A leucine on a loop is the landmark of this site, offering a greasy side chain and open backbone groups among charged neighbours. The target is a Rieske 2Fe-2S domain-containing protein from a Hydrogenedentes bacterium, and the binder is a 94-residue minibinder. All structures and binding effects here come from prediction, with nothing measured.

Target: MRIVPSAEITRNAGPPVCYDPRMEERYVKIAKVSDFEGLRFRKYKLLARNVAIFRDPDGSMFATEISCKHQNWDLTTGRFEGDVVTCPRHGWIYNVRTGDCLTHESTRLRRYGLKVEGDDVFITLLPIEEN

Starting binder: GLPPLSDDELIDELFREFLANPRFARFFEGPVSRREAEELARSVYRESPPQDRTRGIREFLRDFLRLVAGMSEAEIERVMRQIEAEEEARRRRQ

Predicted complex (target, then binder):
Amino acid sequence: MRIVPSAEITRNAGPPVCYDPRMEERYVKIAKVSDFEGLRFRKYKLLARNVAIFRDPDGSMFATEISCKHQNWDLTTGRFEGDVVTCPRHGWIYNVRTGDCLTHESTRLRRYGLKVEGDDVFITLLPIEEN
Amino acid sequence: GLPPLSDDELIDELFREFLANPRFARFFEGPVSRREAEELARSVYRESPPQDRTRGIREFLRDFLRLVAGMSEAEIERVMRQIEAEEEARRRRQ
């Protein structure tokens, strides 16, 4: 069994593909740009983590873990002010673009690499390592 | 059938039937190592509300088979049924 090289990875029951062990070169197709018509973000599952892909008005996109680090609450149910969201359960505050937890510096949201090829949106299988 | 697995039994079953199973060893020689898969599975367990842990672990396995192993939905269903059957058979022997 194999994981798709870059251009043919799909979450839908597409044909089998193969993989490369280098993490930053290991992208999977997870979405289409057209899926974001009229939407700021959409949520996805990636290896059991909840990830949101955001689309800015200029068309640029980024991918960030979207579960609160406190008790795994869905941050998309919170109030956004620009890139900042407040979790409605216990008031933990995050910048979804940077991953920073603004109320609890010892933790952060995981971020993922993202690229777009035509209408296809790919993200890395594993989070980008952060300092 | 048998009663639902406890949390500890579910984690042990995932490790025994999938993560440590030689049948699946080659899936951990690629972009996600066995150690990384174990860490992810444990984080799914810890981060899930207790009532969702069985579902979360099974979703992790299905997602891994789809994204890392490249399986079709039909193949995934077959593997998941096989794992569940092996689990039930082992529990009946106890």

That leucine is the target's L47, and the binder's fourth helix lies against it, while the third helix and a loop cover adjoining surface. Each step modifies the running best, initially the starting binder.

Step 1 is S48N, at a binder loop serine with no steady target contact. Should this change be made, recognition of the target is predicted to stay about the same. The pose shifts, the asparagine grazes the target's N72, and the binder's E47 settles against N72 and away from the target's E65. These small adjustments apparently add up to little, and the serine stays.

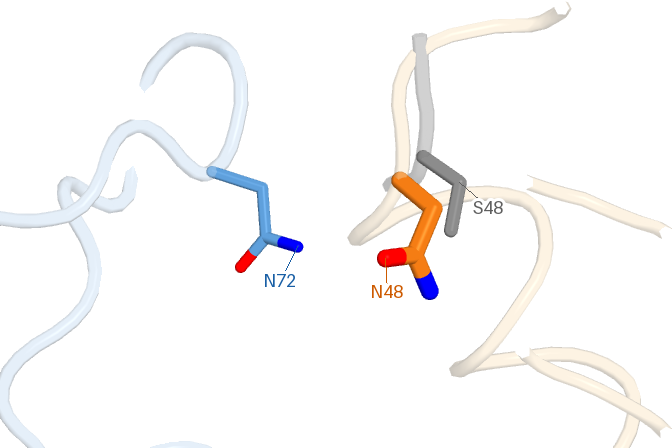
S48N beside the target's N72, with the old side chain gray, the new one orange and target residues blue. Throughout, dashed lines are the polar contacts of just the one model drawn; the discussion ignores those that don't recur across predictions.

Step 2 is E47K, in the binder's third helix. The glutamate forms a salt bridge with the target's R110 but also sits near the like-charged E65. Against the running best, the variant is predicted to underperform badly. It has no reliable pose to inspect. Lysine might have suited the target's E65, but facing R110 with another positive charge probably costs much more.

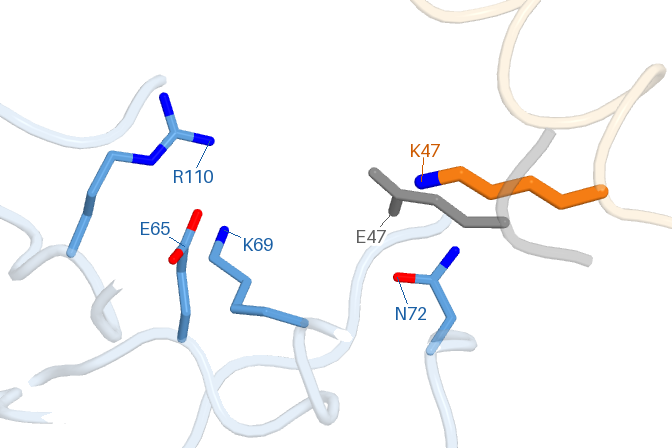
E47K with the target's E65, K69, N72 and R110.

Step 3 is P31G, at a binder loop proline resting on the target's R26 and L125. The predicted affinity conferred by P31G trails that of the running best. The model cannot place this variant with confidence. Glycine removes the ring's packing surface and loosens the backbone, and either could explain the loss.

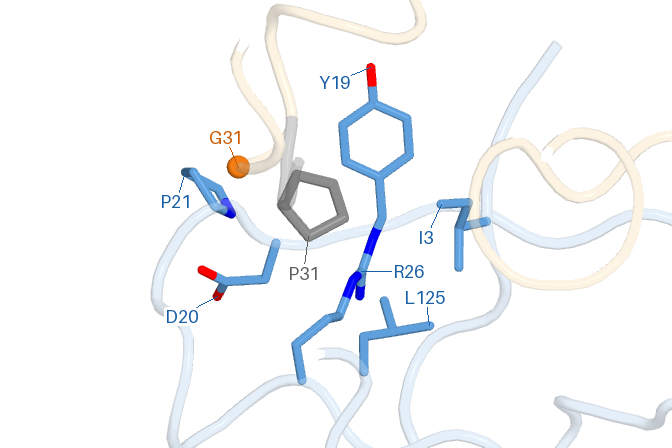
P31G overlaid on the earlier pose, with target residues including R26 and L125.

Step 4 is F64L, in the fourth helix, where the phenylalanine lies against the target's L47. The variant's affinity is estimated to be lower than that of the running best. Its placement is uncertain. Leucine is still hydrophobic, so the ring's size or shape seems to matter, whether at the interface or within the binder's own fold.

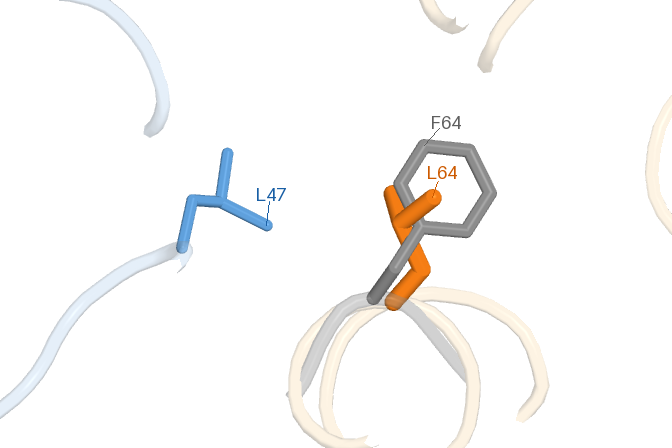
F64L next to the target's L47.

Step 5, F64R, puts arginine in place of that same ring beside the target's L47. With this change, recognition is expected to deteriorate sharply, and no trustworthy pose emerges. A charge in hydrophobic surroundings would give up water for little return, which fits a heavier penalty than leucine's.

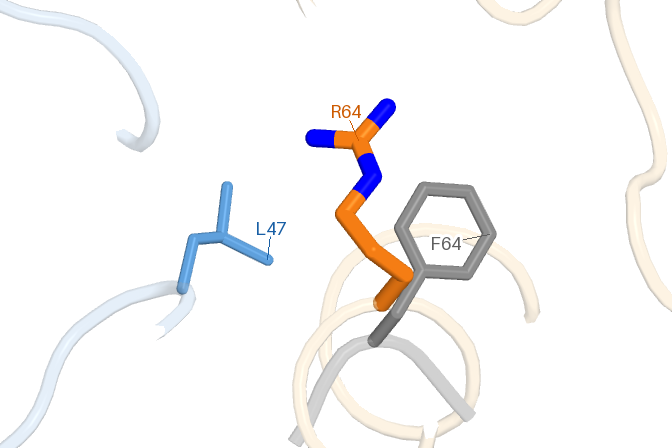
F64R overlaid on the earlier pose, near the target's L47.

Step 6 combines F27M, E47L and E59D. The binder's F27, in the second helix, has no steady target contact; E47 pairs with the target's R110, and E59, in the fourth helix, with its K45. The set is predicted to fall far short of the running best, and its pose is unresolved. Removing one acid and shortening another could compromise both salt bridges, while F27M might disturb the fold. Their shares cannot be separated.

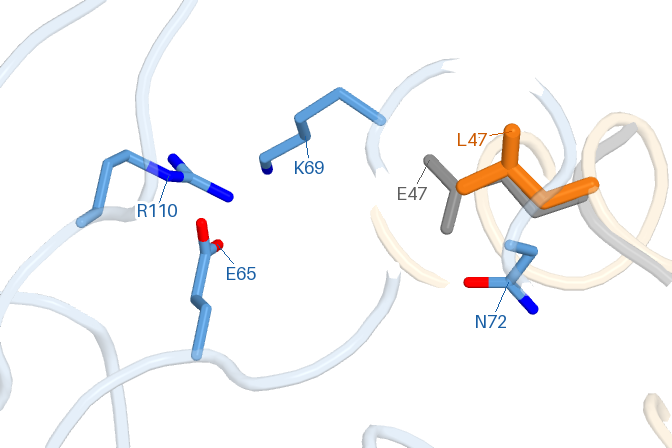
E47L with the target's E65, K69, N72 and R110.

Step 7 is D63L. This fourth-helix aspartate rests on the target's L47 and hydrogen-bonds to the backbone of L47 and A48. The computed affinity with D63L lags far behind the running best. There is no dependable pose, but leucine cannot form those hydrogen bonds and would likely cover the target's backbone groups without satisfying them.

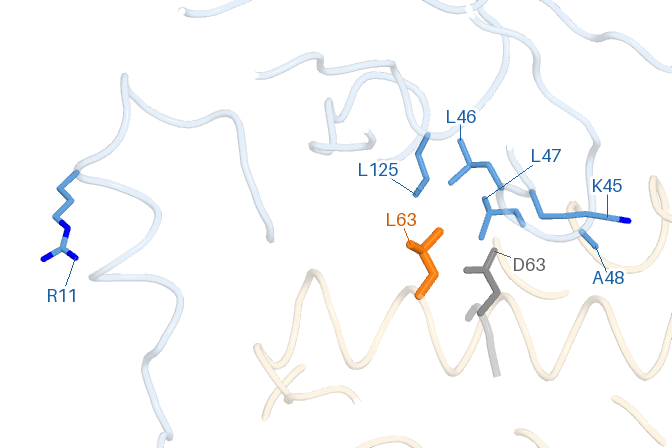
D63L with target residues including K45, L46, L47 and A48.

Step 8 is L40Q, at a third-helix leucine touching the target's L126. The variant's affinity is estimated to be higher than that of the running best. Glutamine keeps the L126 contact and adds a hydrogen bond to the target's R49. The binder's V44 also comes against R49, and its V68 against the target's L125. Glutamine plausibly suits this mixed surface because its carbon stem can pack while its amide meets the arginine. L40Q is carried forward.

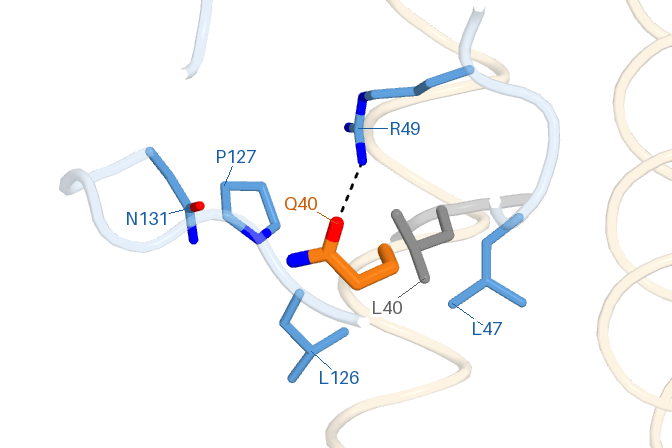
L40Q with target residues including R49, L126 and P127.

Step 9 is R66E, a charge reversal at a fourth-helix position with no steady target contact. Should it be made, recognition is predicted to deteriorate. The glutamate finds no partner either, but things move elsewhere. The binder's E47 trades the target's R110 for R49, leaves E65 and gains a backbone hydrogen bond with N72, while the binder's Q40 loses its bond to R49. The effect looks indirect, and the contacts do not show why it arises. R66 stays.

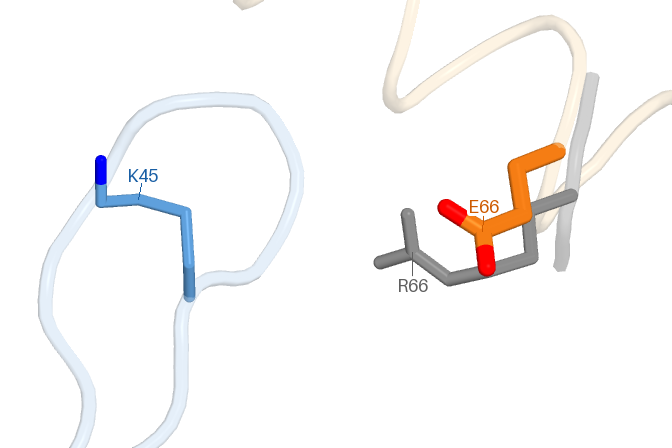
R66E and the target's K45.

Step 10 is S43Q, in the third helix, where the serine hydrogen-bonds to the target's R49 in the running best. The change is predicted to underperform that design by a wide margin, with no convincing pose. Glutamine can hydrogen-bond too, but is probably too long for a gap that serine spans.

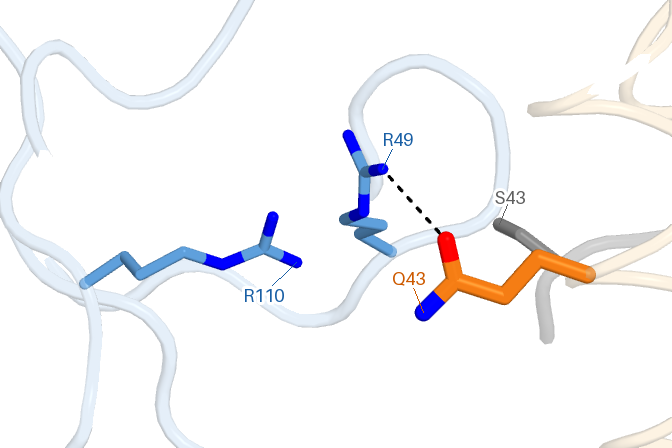
S43Q with the target's R49 and R110.

Step 11, F64K, returns to the phenylalanine beside the target's L47. The predicted affinity with lysine is far below that of the running best, and the binder's placement is again unclear. This agrees with the arginine result: positive charge here seems to be tolerated much less well than a smaller hydrophobe.

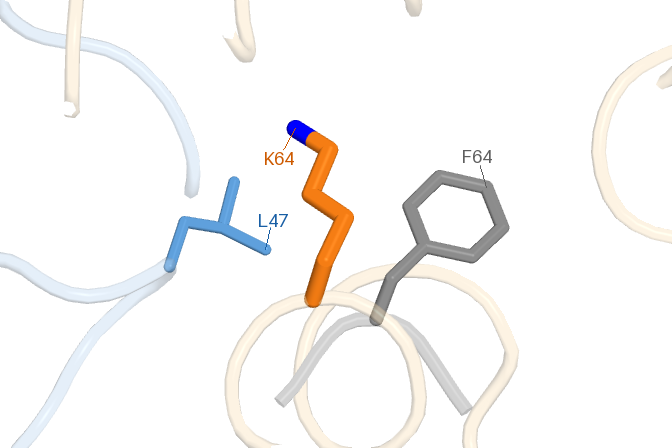
F64K overlaid on the earlier pose, near the target's L47.

Step 12 is G56A, at a fourth-helix glycine that only brushes the target's A48. The variant's affinity is estimated to exceed that of the running best. Alanine makes the same marginal contact, so the contacts do not explain the gain. It does favor helices more than glycine and may steady the one carrying E59, F60 and D63. G56A is kept.

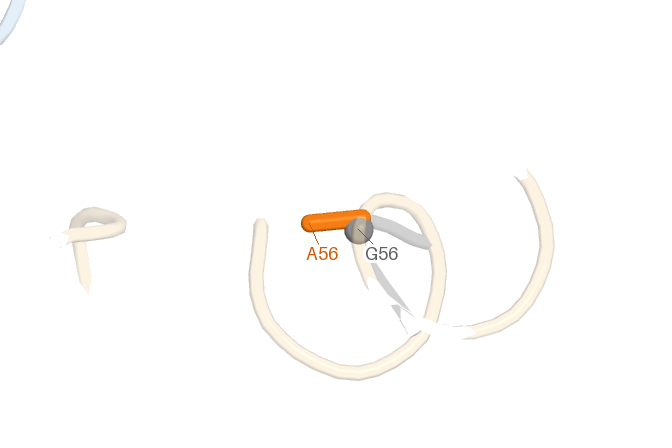
G56A in the superimposed binders, with no target residue close enough to be drawn.

Step 13 combines F15E, E17Q and V32L. The first two positions lie in the first helix, without steady target contacts, and V32 is a loop residue grazing the target's L125. Together, the changes are expected to improve recognition. L32 now packs against the target's L126, and the binder's P31 against L125. The binder's D63 gains contact with the target's K45, and its E47 gains a salt bridge to R49 while losing one it had by then made to K69. The binder's F64 comes off the target's L47.

Leucine's longer reach into a hydrophobic patch is a reasonable explanation, but no variant isolates it from the first-helix changes. All three are carried forward.

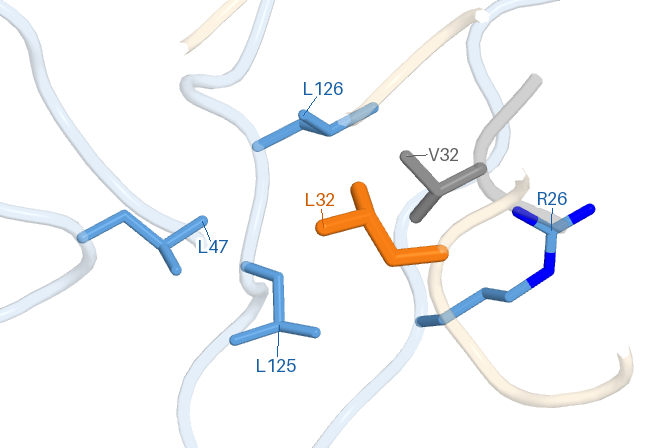
V32L with the target's R26, L47, L125 and L126.

Step 14 combines E36N, Q40N and D63S. The binder's E36, in the third helix, forms a salt bridge with the target's R26, Q40 bonds to its R49, and both touch its L126. The binder's D63 holds the target's L47 and A48 backbone and rests on K45 and L47. This set is predicted to perform far below the running best and yields no reliable pose. Every replacement is polar but shorter, and two remove a charge, so lost reach and lost attraction are both plausible causes.

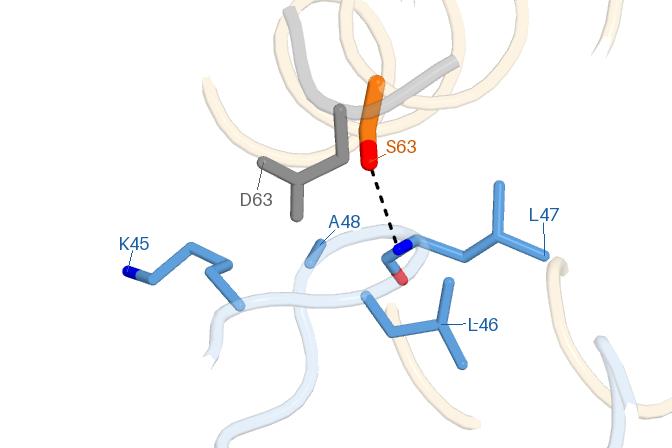
D63S with the target's K45, L46, L47 and A48.

Step 15 combines P31I, E36Y and F60L. The binder's P31 now packs against the target's R26, V28 and L125, and its backbone hydrogen-bonds to R26. The binder's E36 meets the target's R26 and L126, and its F60, in the fourth helix, lies on the target's L47. The computed affinity of this set trails the running best by a long way, with the pose left undetermined. A reshaped loop, a missing salt bridge and a smaller hydrophobe could each contribute.

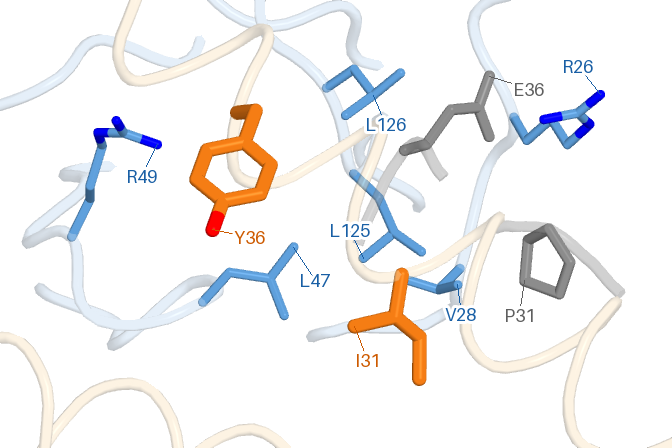
E36Y and P31I overlaid on the earlier pose, with target residues including R26, V28, L125 and L126.

Step 16 combines S43N, E59D and F60L. The binder's S43 bonds to the target's R49, E59 pairs with its K45 and touches A48, and F60 covers its L47. The variant's affinity is estimated to be far lower than that of the running best, and it cannot be confidently placed. Each change preserves the general chemistry while altering size, which suggests a close geometric fit, though no single change can be blamed.

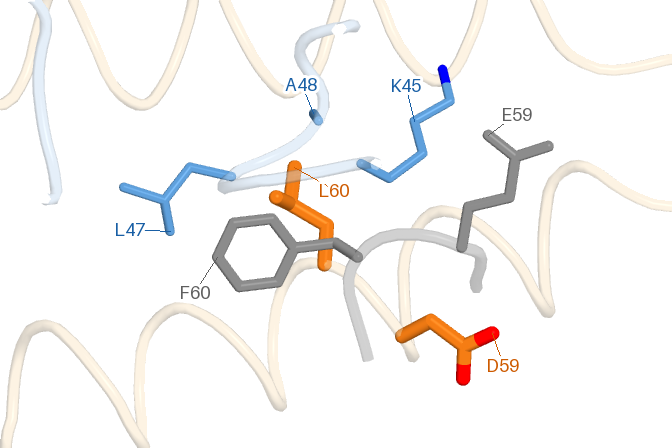
F60L and E59D with the target's K45, L47 and A48.

The best design overall is the one from step 13, carrying F15E, E17Q, V32L, L40Q and G56A. It is predicted to bind far better than the starting binder, and its interface is modelled with confidence.

Final binder: GLPPLSDDELIDELERQFLANPRFARFFEGPLSRREAEEQARSVYRESPPQDRTRAIREFLRDFLRLVAGMSEAEIERVMRQIEAEEEARRRRQ

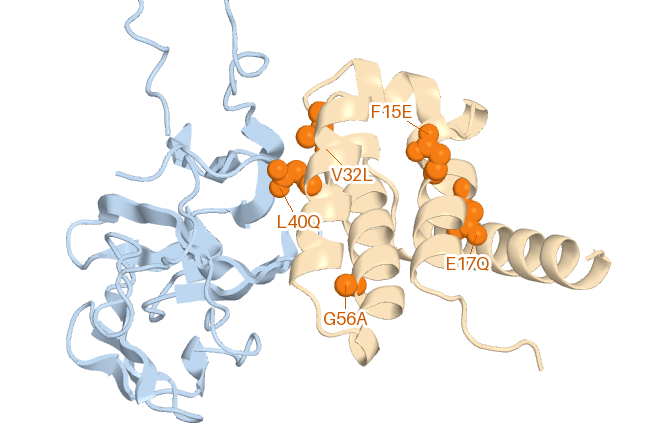
The final complex, with the target pale blue, the binder pale orange and side chains that differ from the start as orange spheres.

For this target, the predictions favor hydrophobic cover for L46 and L47, supplied by the binder's F60 and L67, with an aspartate at binder position 63 to hydrogen-bond to the loop's backbone. They also favor phenylalanine at binder position 64, even though its direct contact is gone in the final model. The target's L125 and L126 form another greasy patch, met by a rigid proline at binder position 31 and a leucine at 32.

The target's basic residues call for acids and well-sized hydrogen-bond partners. The binder's E36 meets R26, its E59 meets K45, and its E47 meets R49 and R110. The target's R49 also takes a long amide from binder position 40 and a small hydroxyl from 43, with the binder's V44 packed alongside. Alanine is preferred to glycine at binder position 56.

The predictions argue against positive charge at binder positions 47 and 64, leucine at 63, glycine at 31, a long side chain at 43 and charge reversal at 66. Shortening E36, Q40, E59 or F60 also looks risky, although that evidence comes only from combined changes.